Engineer: The target is the molybdopterin synthase sulfur carrier subunit from Chloroflexota: MQIRAYATLRDIMGRSTIEMAVGAGTTAGQVLARLSAGHPGLREKLWDADGQLTGFVTVLLNGRALEYLNGLDTLVADDDTMSLFPPVGGG

The starting binder is a nanobody: QVQLVESGGGPVEAGGSLRLSCAASGRTSYIKSMAWFRQAPGKEREFLSVLRWRDGRTSIADSVKGRFTMSRDPAKITVYLQMNGLKPEDTAVYYCAAGPVPFRNGRIVPEDFFDWGQGTQVTVSS

Predicted starting complex, target first:
């Protein structure tokens, strides 16, 4: 699958696009955990102390926010696109 | 953040048994899964077992099924690996890992986990 990082998240991830091979049964939560393992600055922006999404980063799967799908349990496929957007700026 | 401490490793004769423990401390509220991996010299980390913290369900890798069993202490953030019928090829450093998502039916890889112990050596002599 393709993961696209926007705005300041490109600096944290070191690139605008990452390709990740996923297998059957892979969830959006697993994709986000794998991204966080490769990019430590991303972990703190994505995950709160309880292992839930902070909401600071908007996560879209094929243009739809995860909260309108099954959240972290949403199944993904190799032809999916995930997009990560930073919080709308205040400042 | 989270500290994972493995214990229970050491030398053991072939055919013997060991029970590994891993205790988590610190900011453990994110943990939804815990796993055991091992790494022999010159090899990649091999997945052995994963436990879903919510209900204690486990999945065991085929290579050790029937010999290894994973369990937990529900009163602590602690998991165990019971290893029976040990063979020289089980010689490795055994690692505990903790992650923010429960295990699924899909492939489990080291990148699924946020925090790792330093490992405990298991050495099986013939």
């Amino acid at each position: 699958m393709q993961i696209r990082a926007y705005a300041t998240l490109r600096d944290i991830m070191g690139r605008s696009t990452i390709e990740m091979a996923v297998g059957a049964g892979t969830t959006a939560g697993q994709v986000l955990a794998r991204l966080s393992a490769g990019h430590p600055g991303l972990r703190e922006k994505l995950w709160d102390a309880d292992g839930q999404l902070t909401g600071f980063v908007t996560v879209l799967l094929n243009g739809r926010a995860l909260e309108y799908l099954n959240g972290l349990d949403t199944l993904v496929a190799d032809d999916d696109t995930m997009s990560l957007f930073p919080p709308v700026g205040g400042g | 953040q989270v500290q994972l401490v493995e214990s229970g490793g050491g030398p053991v004769e072939a055919g013997g048994s060991l029970r590994l423990s891993c205790a988590a401390s610190g900011r453990t509220s994110y943990i939804k899964s815990m796993a055991w991996f091992r790494q022999a010299p010159g090899k990649e980390r091999e997945f052995l077992s994963v436990l879903r913290w919510r209900d204690g369900r486990t999945s065991i890798a085929d290579s050790v099924k029937g010999r290894f069993t994973m369990s937990r202490d529900p009163a602590k953030i602690t998991v165990y690996l019971q290893m029976n019928g040990l063979k020289p090829e089980d010689t490795a450093v055994y690692y505990c890992a903790a992650g923010p998502v429960p295990f699924r039916n899909g492939r489990i890889v080291p990148e699924d986990f946020f925090d790792w112990g330093q490992g405990t050596q298991v050495t099986v002599s013939s």

Numbering each chain sequentially, where is the site?

Analyst: It spans target helix residues from G29 to R43 and loops around A24 to T27, W47 to G51, and L72 and D73. The binder's CDR1 meets A49 and D50, while CDR3 covers most of the rest. All structures and outcomes here are computed, so they are plausible but untested.

Engineer: The first round pairs D112G and F114L in the binder's CDR3. D112 forms a salt bridge with target R34, and F114 rests against A33, S36, R43 and W47. What happens?

Analyst: There is a large predicted loss, with no reliable placement of the binder. Glycine cannot keep the salt bridge and leucine offers less surface, but this round cannot separate those effects.

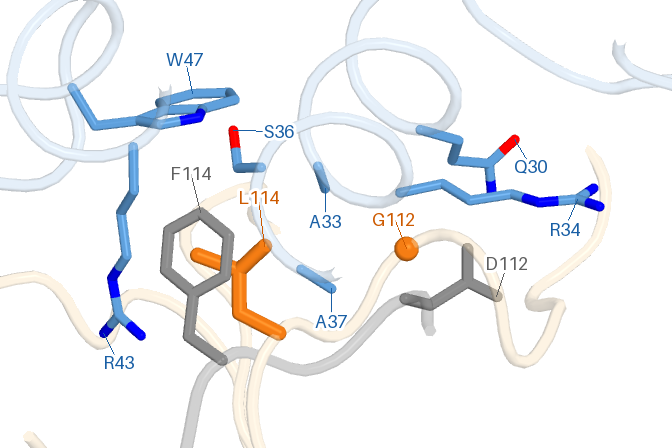
D112G and F114L near target R34, R43 and W47, with old side chains gray, new ones orange and target residues blue. Here and below, any dashes link polar atoms that lie close in one sampled model; the text goes by what most predictions agree on, which may be fewer bonds.

Engineer: What about F114L with K32Y? In CDR1, K32 hydrogen-bonds to the backbone of target D50.

Analyst: The modelled interface deteriorates sharply, and the pose is again uncertain. Tyrosine may be a poor substitute for lysine's flexible, charged donor, though F114L could also contribute.

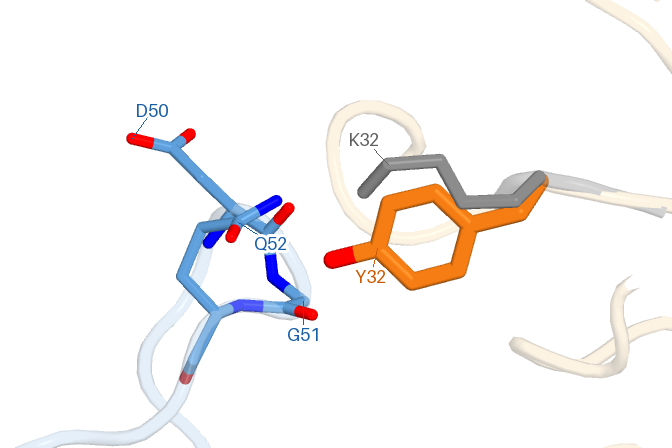
K32Y laid onto the earlier design's pose, beside target D50, G51 and Q52.

Engineer: And V109A alone? This CDR3 valine packs against target R34.

Analyst: That gives a predicted loss. Alanine hardly reaches R34, suggesting that valine's extra carbons usefully cover the arginine side chain.

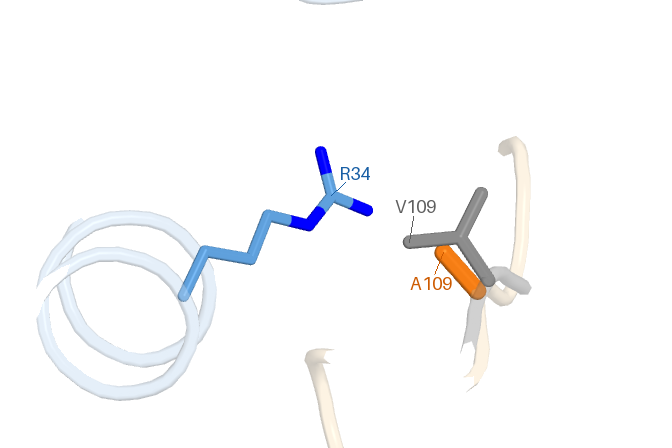
V109A beside target R34.

Engineer: V101, also in CDR3, sits against target G29, Q30 and W47. How does V101Y fare?

Analyst: The modelled interface deteriorates. Tyrosine hydrogen-bonds to T27, D73 and the L72 backbone, and packs against T27, G29, Q30 and L72, while binder D112 gains packing on R34. But the W47 contact goes, as does binder E111's contact with A37. A compact side chain may seat the loop better, despite making fewer contacts.

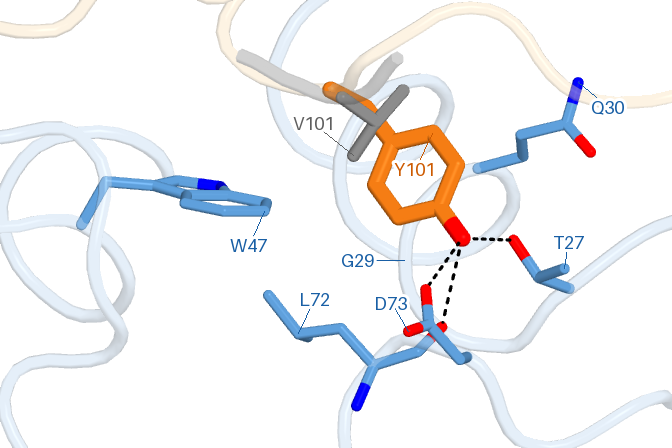
V101Y among target T27, G29, Q30, W47, L72 and D73.

Engineer: Next come Y30W and D112A. Y30 in CDR1 shares a backbone-to-backbone hydrogen bond with target A49, and D112 pairs with R34.

Analyst: The predicted loss is large, and no dependable pose emerges. Removing D112's charge is a suspect again, although the bulkier tryptophan could also disturb CDR1.

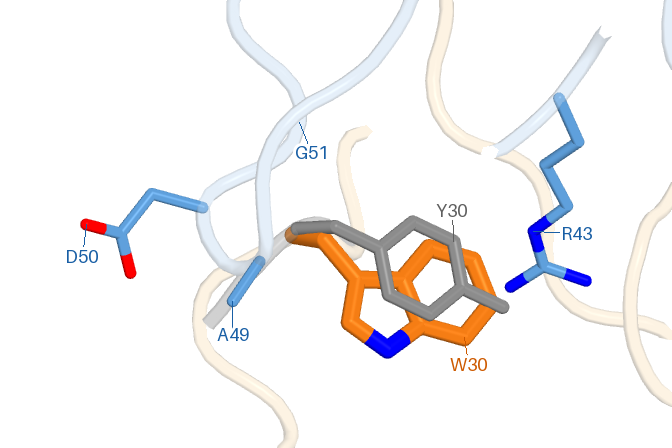
Y30W near target R43, A49, D50 and G51.

Engineer: Suppose F114L comes with R107P. In CDR3, R107 has a backbone hydrogen bond with target R34.

Analyst: The modelled interface improves, making this the best design so far. P107 packs against G23 and has backbone hydrogen bonds with Q30 and R34. L114 trades W47 for A37 and adds a backbone hydrogen bond with R43, while D112 gains packing on R34. Proline may stiffen the loop, but neither mutation can take sole credit. Leucine is tolerable here, which casts suspicion on its earlier partners, D112G and K32Y.

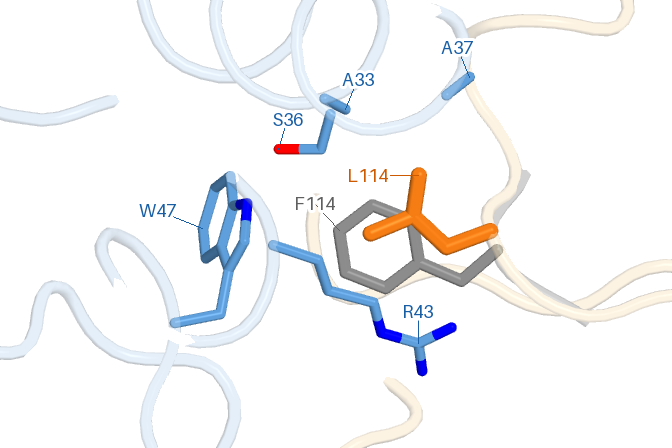
F114L among target A33, S36, A37, R43 and W47.

Engineer: Keeping both, what do G106M and D115G do? In CDR3, G106 only brushes target A24, G25 and T26, and D115 forms a salt bridge with R43.

Analyst: They bring a large predicted loss and leave the binder's position unsettled. Methionine may crowd the turn, glycine removes R43's acidic partner, and either could be responsible.

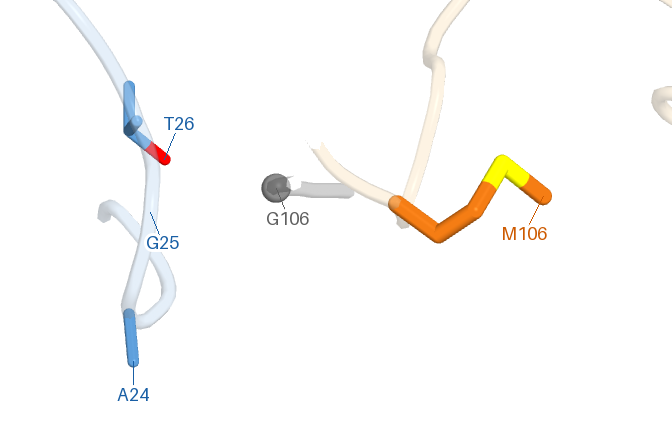
G106M laid onto the earlier design's pose, near target A24, G25 and T26.

Engineer: N105 in CDR3 has no lasting contact with the target. Does N105G matter?

Analyst: It yields a predicted gain and joins the best design so far. Glycine makes no lasting contact either, so contacts do not explain this. Its backbone freedom may ease the turn.

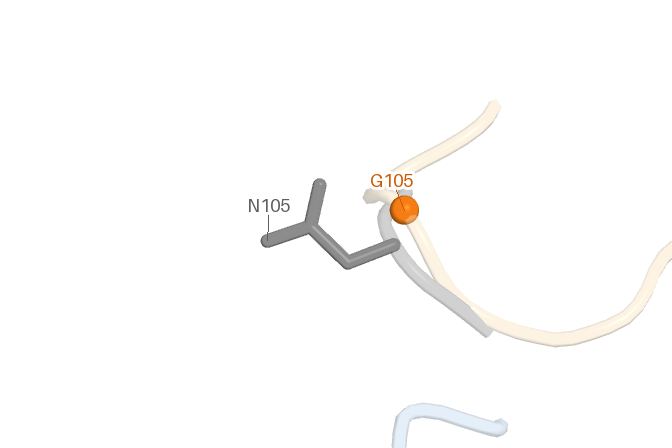
N105G, with no target residue close enough to be drawn.

Engineer: From there, take Y30D and P107E. Y30 holds target A49 through its backbone, and P107 contacts G23, Q30 and R34.

Analyst: The modelled interface deteriorates badly, with no trustworthy pose. Aspartate might be repelled by target D48 and D50, and glutamate lacks proline's constraint, but their effects are entangled.

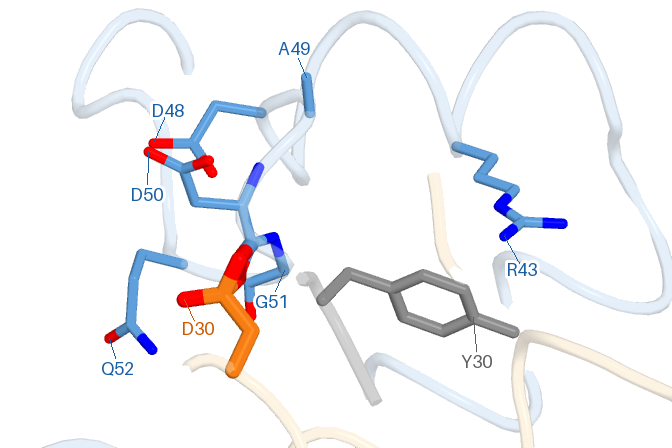
Y30D near target D48, A49, D50 and G51.

Engineer: What about G106D by itself, where glycine grazes target A24 and G25?

Analyst: A large predicted loss follows. Aspartate only skims G25, and binder R104 loses its packing on T27. The turn probably needs glycine's small size or flexibility, which would fit the G106M round too.

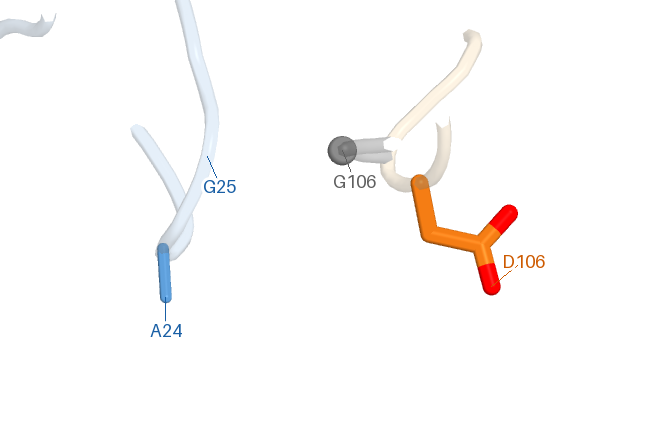
G106D beside target A24 and G25.

Engineer: And K32M, replacing the lysine that bonds to target D50's backbone?

Analyst: Here the modelled interface deteriorates. Methionine finds no stable contact, and binder P100 loses its packing on A33. Since methionine is similar in shape but lacks the amino group, lysine's charged donor appears to matter beside this acidic loop.

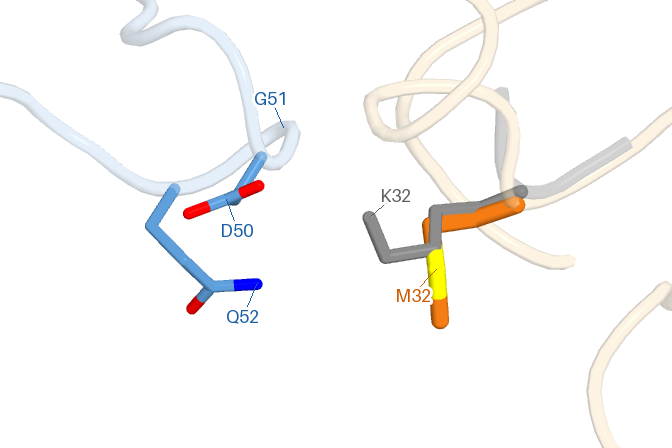
K32M near target D50, G51 and Q52.

Engineer: R104 in CDR3 lies against target T27. What does R104K change?

Analyst: The prediction is essentially unchanged, and the best design so far keeps arginine. Lysine makes no persistent contact, so this packing on T27 seems dispensable.

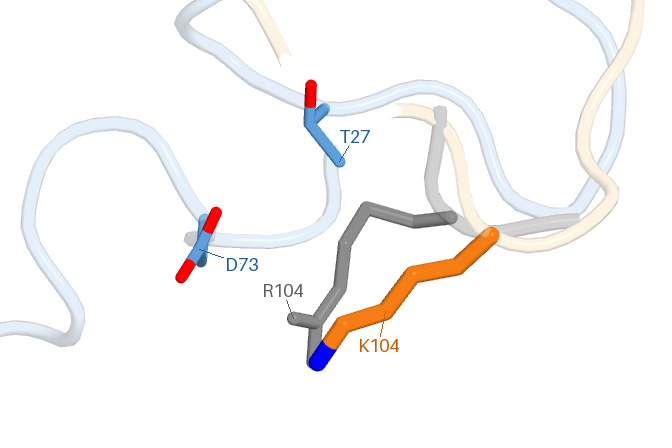
R104K near target T27 and D73.

Engineer: How do Y30R and P107R fare together? Y30 bonds to target A49, and P107 touches G23, Q30 and R34.

Analyst: They produce a large predicted loss. R30 hydrogen-bonds to the D48 backbone and packs along A49 to G51, but the backbone bond with A49 goes, and its charge sits near target R43. R107 keeps only the backbone bond with R34. Repulsion from R43 is a plausible cause, though not isolated.

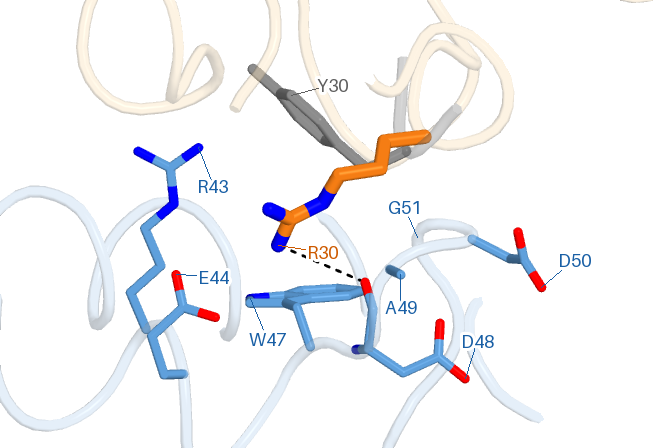
Y30R near target R43, D48, A49, D50 and G51.

Engineer: Consider K32P with D115S, at the binder residues that engage target D50 and R43.

Analyst: The modelled interface deteriorates severely. Neither new residue holds a contact, binder S29 and Y30 lose their bonds to A49, and P100 leaves A33. Proline may distort CDR1 while serine gives up the salt bridge.

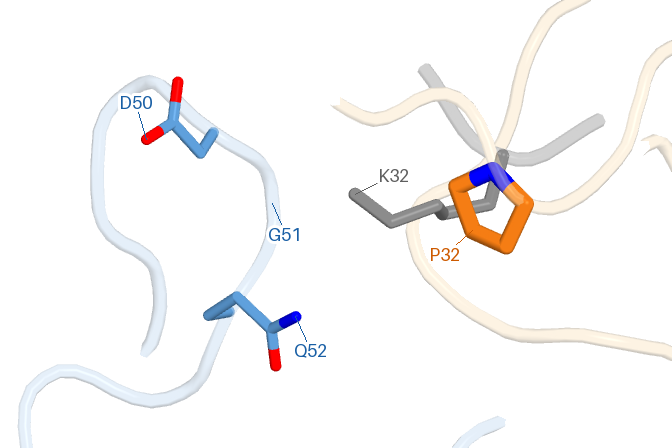
K32P near target D50, G51 and Q52.

Engineer: What if P107R comes with R104L? R104 rests on target T27, and P107 contacts G23, Q30 and R34.

Analyst: This is a predicted gain, and both enter the best design so far. L104 packs against Q30, and R107 retains the backbone bond with R34. Binder F103 and G105 gain backbone hydrogen bonds with T27 and Q30, respectively, while P100 shifts from A33 to G51. Leucine may help the loop settle against the helix, though it is not tested alone. The result also points to Y30R as the problem in the earlier pairing.

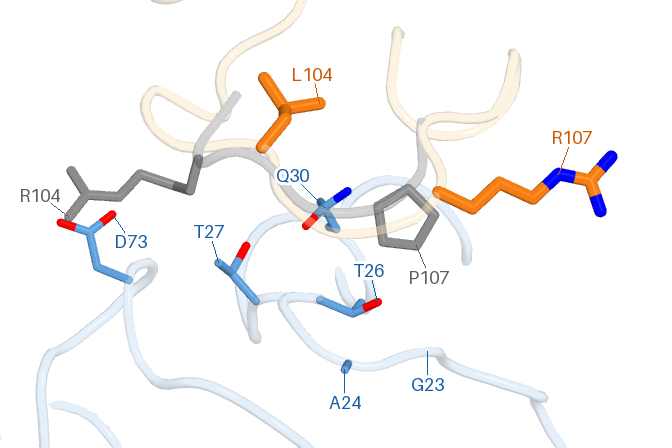
R104L and P107R near target G23, T27 and Q30.

Engineer: On that design, what about G105N and L114D? G105 has its backbone bond with target Q30, and L114 packs against R43 and has a backbone bond with it.

Analyst: The predicted loss is large, with no well-defined pose. Asparagine undoes an earlier gain, and aspartate puts a charge where nonpolar side chains fit, so both may contribute.

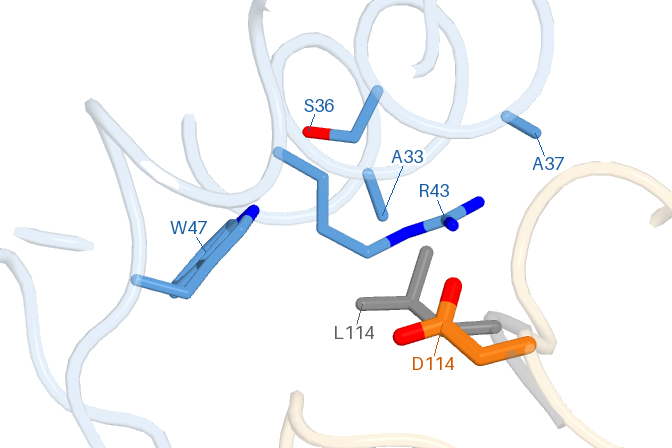
L114D among target A33, S36, A37, R43 and W47.

Engineer: And G106F with I108H? G106 lightly touches target A24 to T26, and I108, also in CDR3, grazes Q30.

Analyst: Once more the modelled interface deteriorates greatly, leaving the pose in doubt. A bulky ring at 106 fits the pattern of a turn that needs glycine, but histidine's share is unknown.

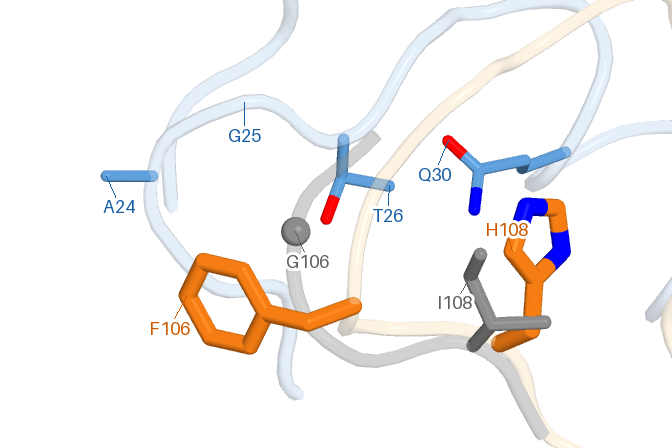
G106F and I108H laid onto the earlier design's pose, near target A24, G25, T26 and Q30.

Engineer: Which design is best overall?

Analyst: The one carrying R104L, N105G and F114L, with arginine restored at 107. It shows a large predicted gain over the start and a confidently modelled interface: QVQLVESGGGPVEAGGSLRLSCAASGRTSYIKSMAWFRQAPGKEREFLSVLRWRDGRTSIADSVKGRFTMSRDPAKITVYLQMNGLKPEDTAVYYCAAGPVPFLGGRIVPEDFLDWGQGTQVTVSS

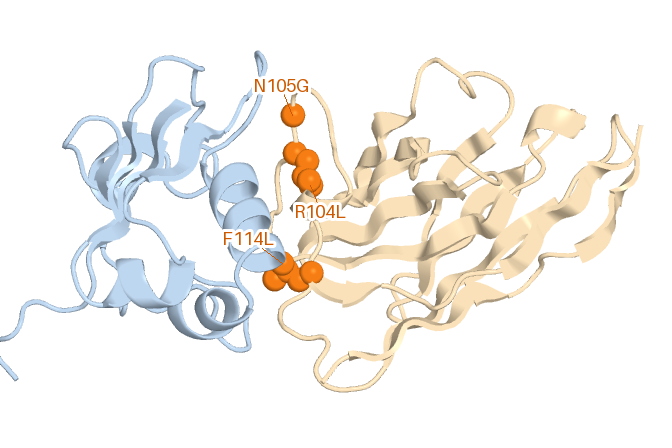
The whole final complex, with the target pale blue, the binder pale orange and side chains that differ from the start as orange spheres.

Engineer: So what does this target want from a binder?

Analyst: The predictions favor acidic D112 and D115 facing target R34 and R43, although neither is mutated alone. In CDR1, they favor K32's charged donor at the D50 backbone, with S29 and Y30 holding the same target loop.

They also favor moderately sized nonpolar side chains in CDR3: V101 against target G29 and Q30, V109 against R34, and, with less direct evidence, L104 against Q30 and L114 against R43. Glycine is preferred at binder 105 and 106, apparently helping the loop make backbone bonds with T27, Q30 and R34. Position 107 can hold proline or arginine.

The changes to avoid are adding a side chain at 106, shrinking V109, putting a large ring at 101 and replacing K32. Removing either aspartate, or placing a charge at 30 or 114, also looks risky, though that evidence comes only from paired mutations.